# Nanobody mutations against an aspartate carbamoyltransferase catalytic chain

A tyrosine, the only one in the target sequence, sits midway along a helix with small nonpolar residues on one side and glutamates on the other. This site belongs to the aspartate carbamoyltransferase catalytic chain from Pseudomonadota, possibly a single domain of it. All structures and outcomes here are computed, and none has been tested experimentally.

Target sequence: MGAKKQVAAQSQQEFLRASMTELGMTRSAFAQRISVPVKTLDKWMAPANTTDFRNMPDVVWAYVREILEWDSKSV

Starting nanobody: QVQLVESGGGLVQPGGSLRLSCAASGFTFSDYFMTWVRQAPGKGPEWIATILPLNNTAYDDSTKGRFTISRDNAKNTLYLQMTSLKPEDTALYYCAKLRKGPSYDPLKAIEYRGPGTQVTVSS

Numbering is sequential along each chain, not by an antibody scheme. The binder's CDR1 meets that tyrosine, Y63, while CDR2 follows the target helix from D58 to W70 and CDR3 reaches the target loop at S35 and V36. Each trial mutates the running best, initially the starting nanobody.

## N56Q

Does N56Q make the association less stable? Yes, it is predicted to be far less stable. In CDR2, N56 rests against target A62 and R65 and hydrogen-bonds to E66 and E69. Glutamine keeps the amide but yields no reliable pose, suggesting that its extra carbon misplaces that group.

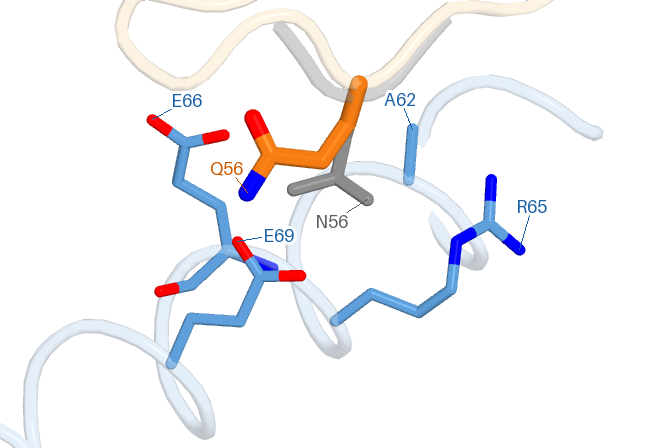
N56Q on the earlier pose, with the old side chain gray, the new one orange, and target A62, R65, E66 and E69 blue. In every panel, a dashed line is a polar contact in that particular model; a bond that most other predictions lack is treated as absent in the text.

## N56L

Would N56L hurt the binder's grip? Yes, it would greatly weaken predicted binding. Leucine is close to asparagine in size, but its side chain cannot hydrogen-bond to target E66 and E69. That may be why the variant has no settled placement.

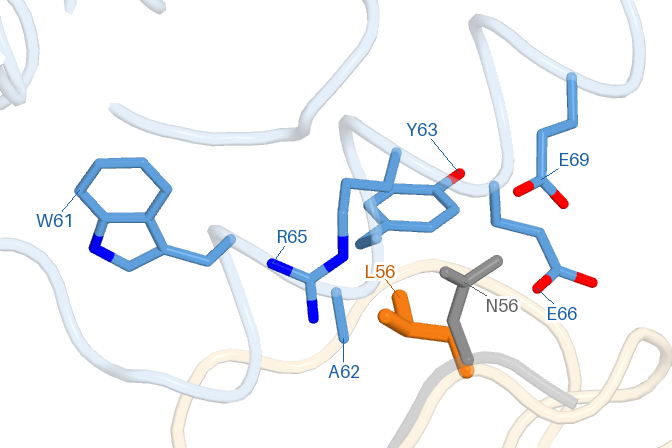
N56L on the earlier pose, with target W61, A62, Y63, R65, E66 and E69.

## Y59F

Does Y59F outperform the running best? No, they are predicted to bind alike, so the tyrosine stays. This CDR2 residue goes from grazing target D58 to making a backbone hydrogen bond with it, and binder Y104 gains contact with target W44. The lost hydroxyl appears dispensable.

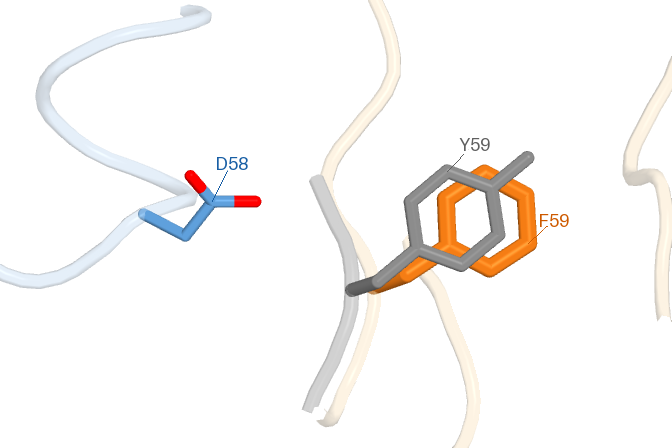
Y59F beside target D58.

## P53A/A58K

What is the net effect of P53A/A58K? A large loss in predicted binding. In CDR2, P53 only brushes target E66, while A58 sits against target D58 and V59. The variant cannot be placed with confidence. Lysine may crowd the helix or alanine may loosen the loop, and this trial cannot separate the two.

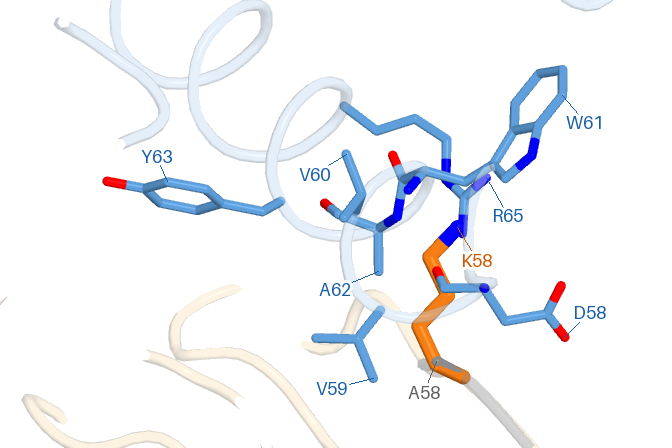
A58K on the earlier pose, with target D58, V59, V60, W61, A62, Y63 and R65.

## P53R

Does P53R destabilize the association? No, computed stability is about the same, and proline stays. Arginine turns a marginal contact with target E66 into packing, a salt bridge and a backbone hydrogen bond. However, binder N56 loses its bond to that glutamate, so the changes may cancel.

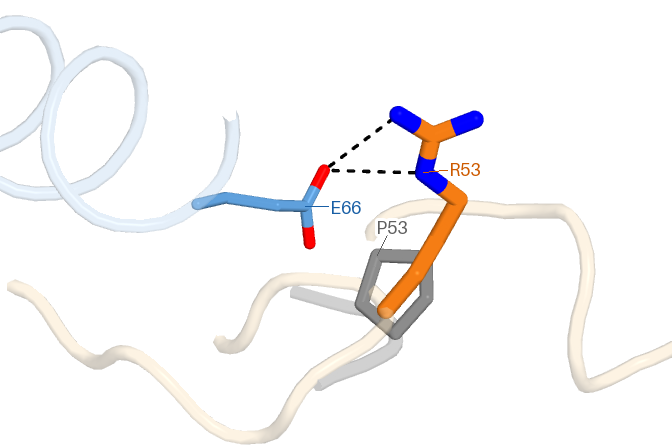
P53R beside target E66.

## P102D

Would P102D loosen the binder's hold? No, binding is expected to hold steady, and the mutation is not kept. P102 in CDR3 lies against target S35, whereas aspartate finds no lasting partner. That contact seems to contribute little in this design.

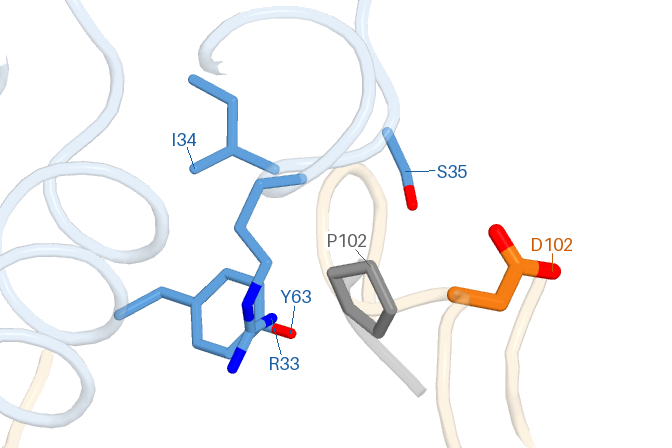
P102D with target R33, I34, S35 and Y63.

## N56V

Does N56V bind better than the running best? No, it is predicted to underperform by a wide margin. No dependable pose emerges. Valine branches close to the backbone and lacks the amide that serves target E66 and E69, so both shape and chemistry may count against it.

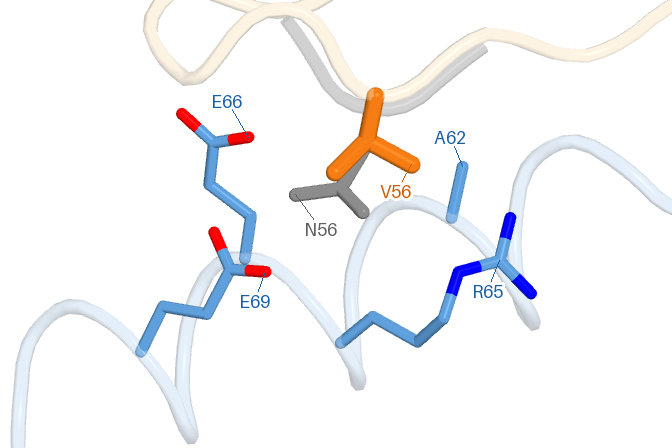
N56V on the earlier pose, with target A62, R65, E66 and E69.

## N56D

What does N56D do to binding overall? It brings a large predicted loss, with an uncertain pose. Aspartate preserves asparagine's shape but trades a hydrogen-bond donor for a negative charge, which target E66 and E69 probably repel.

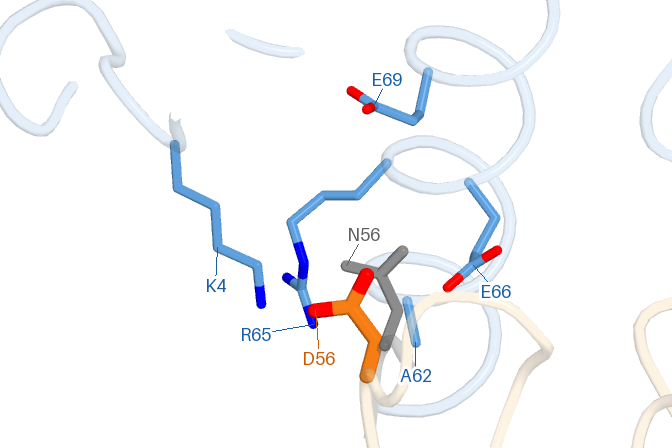
N56D with target K4, A62, R65, E66 and E69.

## L54V

Does L54V make the complex less stable? Yes, modelled stability falls sharply. L54 in CDR2 lies against target E66, E69 and W70 and makes a backbone hydrogen bond to E66. Valine gives no trustworthy pose, perhaps because it is too short to span this patch or its branching strains the loop.

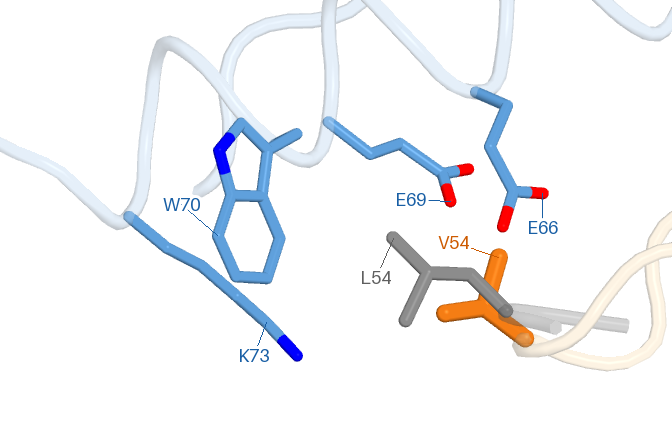
L54V on the earlier pose, with target E66, E69, W70 and K73.

## P102T/P106V

Would P102T/P106V hurt the grip? No, it is predicted to improve it, and this variant becomes the running best. In CDR3, T102 gives up proline's contact with target S35, while V106 maintains the one with target V59.

Nearby contacts shift. Binder T50 replaces W47 against target V59, binder G101 makes a backbone hydrogen bond to target S35, and binder Y104 reaches target T40. Binder N56 loses its packing against target R65. Removing two rigid prolines may let the loop resettle, though this trial credits neither mutation alone.

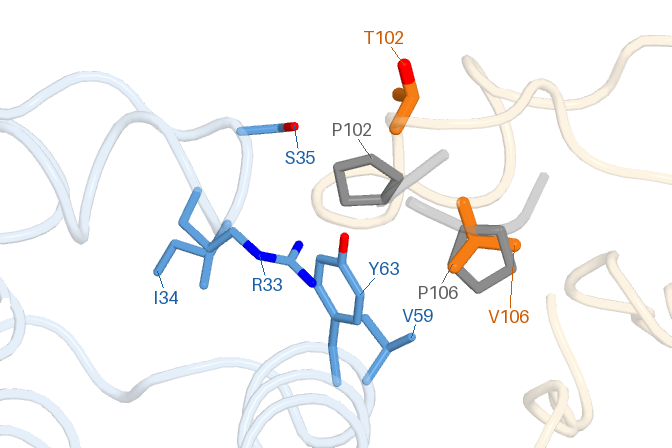
P102T/P106V with target R33, I34, S35, V59 and Y63.

## F33W

Does F33W outperform the running best? Yes, it is predicted to bind better and is carried forward. F33 in CDR1 touches only target Y63, whereas tryptophan covers V59 too, plausibly burying more nonpolar surface.

Binder N56 regains target R65, and binder T57 adds a backbone hydrogen bond to it. Binder Y104 trades target T40 for P57, and the recent contacts of binder T50 and G101 disappear.

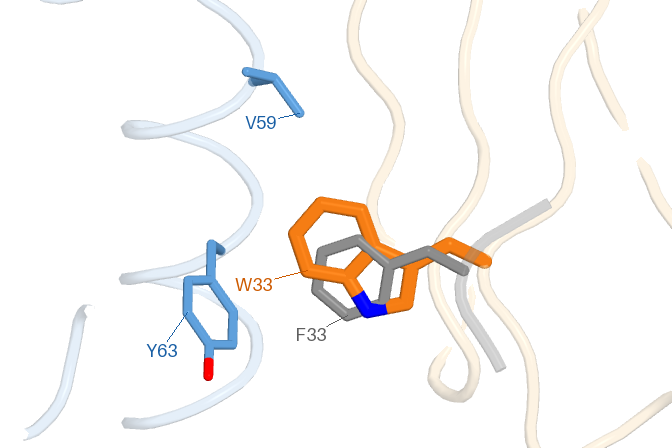
F33W with target V59 and Y63.

## A58R

What is the net effect of A58R? A large loss in computed binding, with no convincing pose. Arginine could in principle pair with target D58, but the space alanine occupies against D58 and V59 probably cannot hold it. The earlier variant containing lysine here fits that reading.

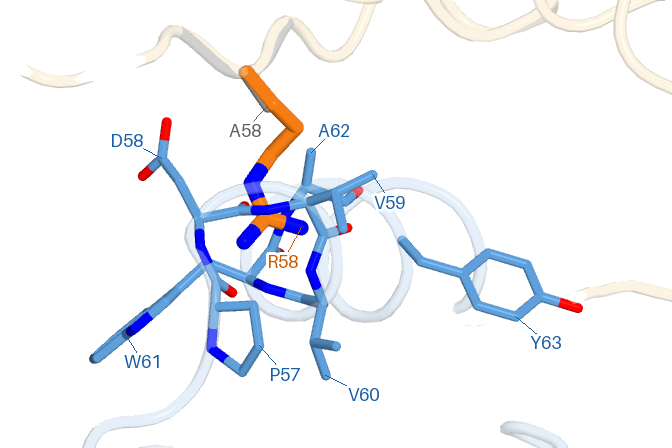
A58R on the earlier pose, with target P57, D58, V59, V60, W61, A62 and Y63.

## K100Q

Does K100Q make the association less stable? No, predicted stability hardly changes, and lysine stays. Neither side chain at this CDR3 position contacts the target consistently, which probably explains why removing the charge matters so little.

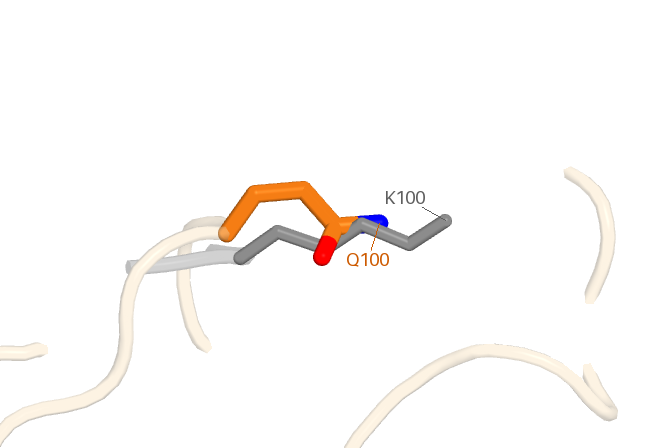
K100Q, with no target residue close enough to draw.

## L52S

Would L52S weaken the binder's hold? No, predicted binding holds steady, and leucine stays. L52 in CDR2 rests on target Y63 and E66. Serine loses the tyrosine but keeps the glutamate and hydrogen-bonds to it, while binder W33 extends onto target A62 and E66. These gains may offset the smaller side chain.

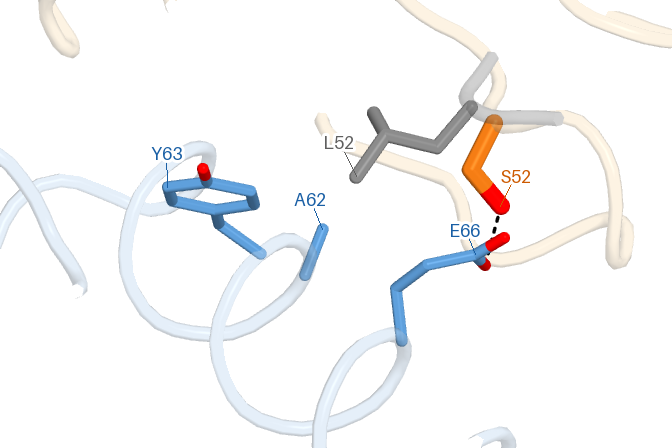
L52S with target A62, Y63 and E66.

## L54F/Y59I

Does L54F/Y59I beat the running best? No, it is predicted to bind worse. F54 retains leucine's contacts with target E66, E69 and W70, but I59 loses the backbone hydrogen bond that Y59 now makes to target D58. Binder D61 also comes near that like-charged aspartate, and binder Y104 leaves target P57. The cost may arise around target D58, although neither mutation is tested alone.

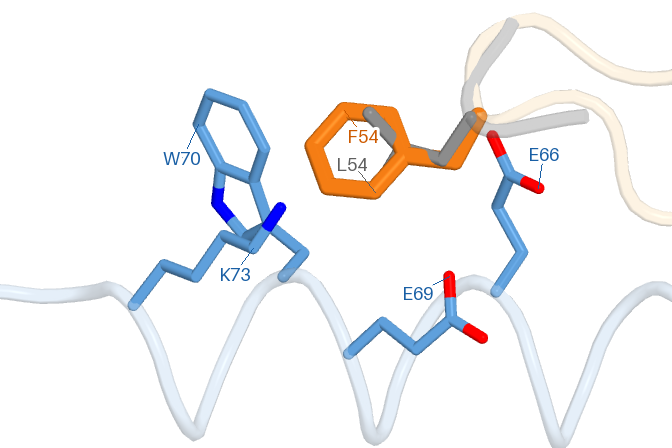
L54F with target E66, E69, W70 and K73.

## T102P

What does T102P do to binding overall? It gives a predicted gain and becomes the running best. T102 by now touches target S35, whereas the restored proline lies against target Y63. Binder Y104 leaves target W44 and P57 for V59 and Y63, and hydrogen-bonds to the backbone of target I34. Proline's rigidity may hold CDR3 in this arrangement.

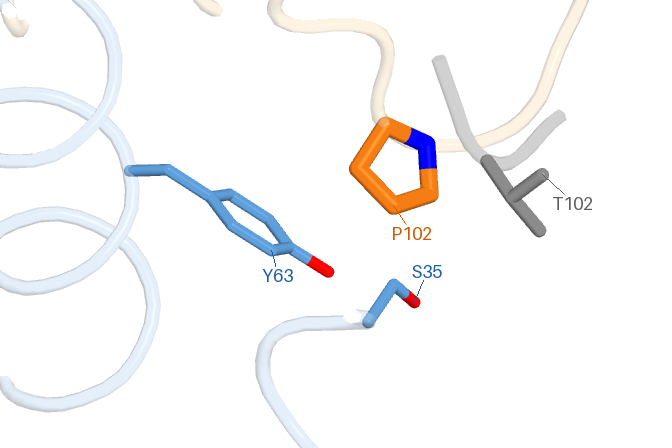
T102P, with the old binder laid onto the new pose, beside target S35 and Y63.

## A58L/Y104F

Does A58L/Y104F destabilize the complex? Yes, it is predicted to be far less stable, and its pose is unresolved. Leucine adds bulk where A58 meets target D58 and V59. Phenylalanine keeps the ring that Y104 sets against target V36, V59, V60 and Y63, but lacks the hydroxyl that bonds to I34. Either mutation, or both, could be responsible.

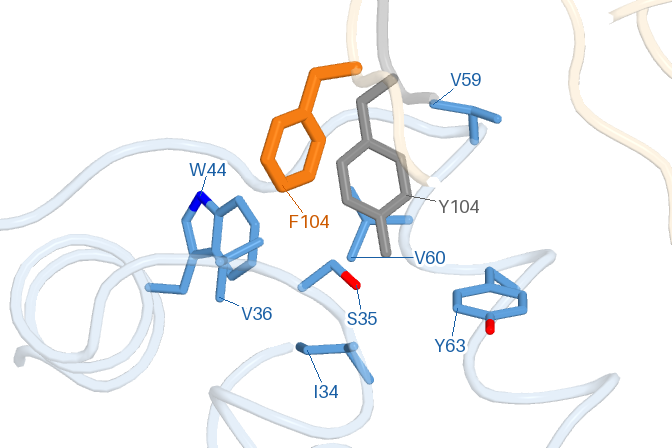
Y104F on the earlier pose, with target I34, S35, V36, W44, V59, V60 and Y63.

## L52I

Would L52I hurt the grip? Yes, it would weaken predicted binding severely. L52 now fits against target A62, Y63 and E66, yet its isomer gives no reliable placement. Since serine is tolerated in an earlier design, the likelier problem is isoleucine's branch near the backbone rather than lost nonpolar contact.

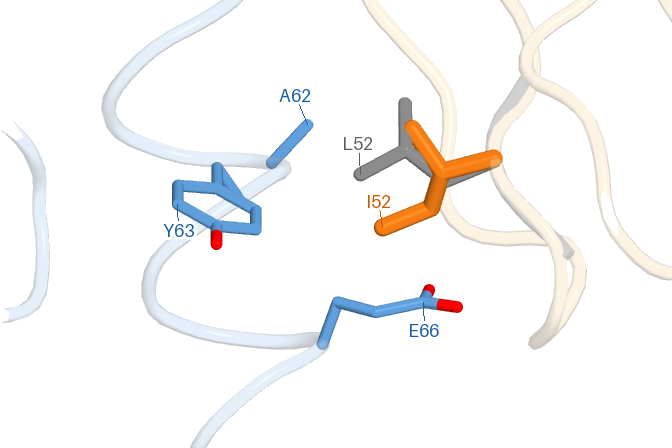
L52I on the earlier pose, with target A62, Y63 and E66.

## The design with F33W/P106V

The overall best carries F33W/P106V, with proline restored at position 102. It is predicted to bind far better than the start, although confidence in its modelled interface is only moderate.

Final sequence: QVQLVESGGGLVQPGGSLRLSCAASGFTFSDYWMTWVRQAPGKGPEWIATILPLNNTAYDDSTKGRFTISRDNAKNTLYLQMTSLKPEDTALYYCAKLRKGPSYDVLKAIEYRGPGTQVTVSS

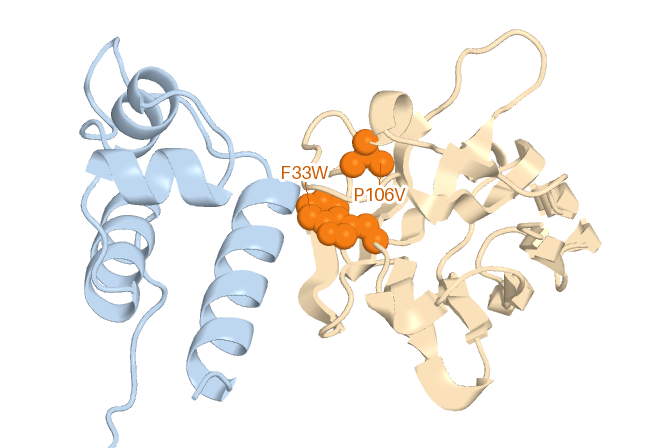
The final complex, with the target pale blue, the binder pale orange, and side chains that differ from the start as orange spheres.

## What does this target want from a binder?

The predictions favor rings around target V59 and Y63, supplied by binder W33, P102 and Y104, the last also bonding to the backbone of target I34. Valine at binder position 106 accompanies these, though it is never tested alone.

Along the helix, they favor an exact CDR2 fit: asparagine at 56 to bond with target E66 and E69, leucine at 54 to reach target W70, and a small alanine at 58. Position 52 takes leucine, or serine in the design tested. Backbone hydrogen bonds from binder T57 and Y59, and a salt bridge from framework K64 to target D58, complete the interface.

They disfavor longer, nonpolar or acidic replacements for binder N56, branching near the backbone at 52 or 54, and bulk at 58, even when its charge complements the target.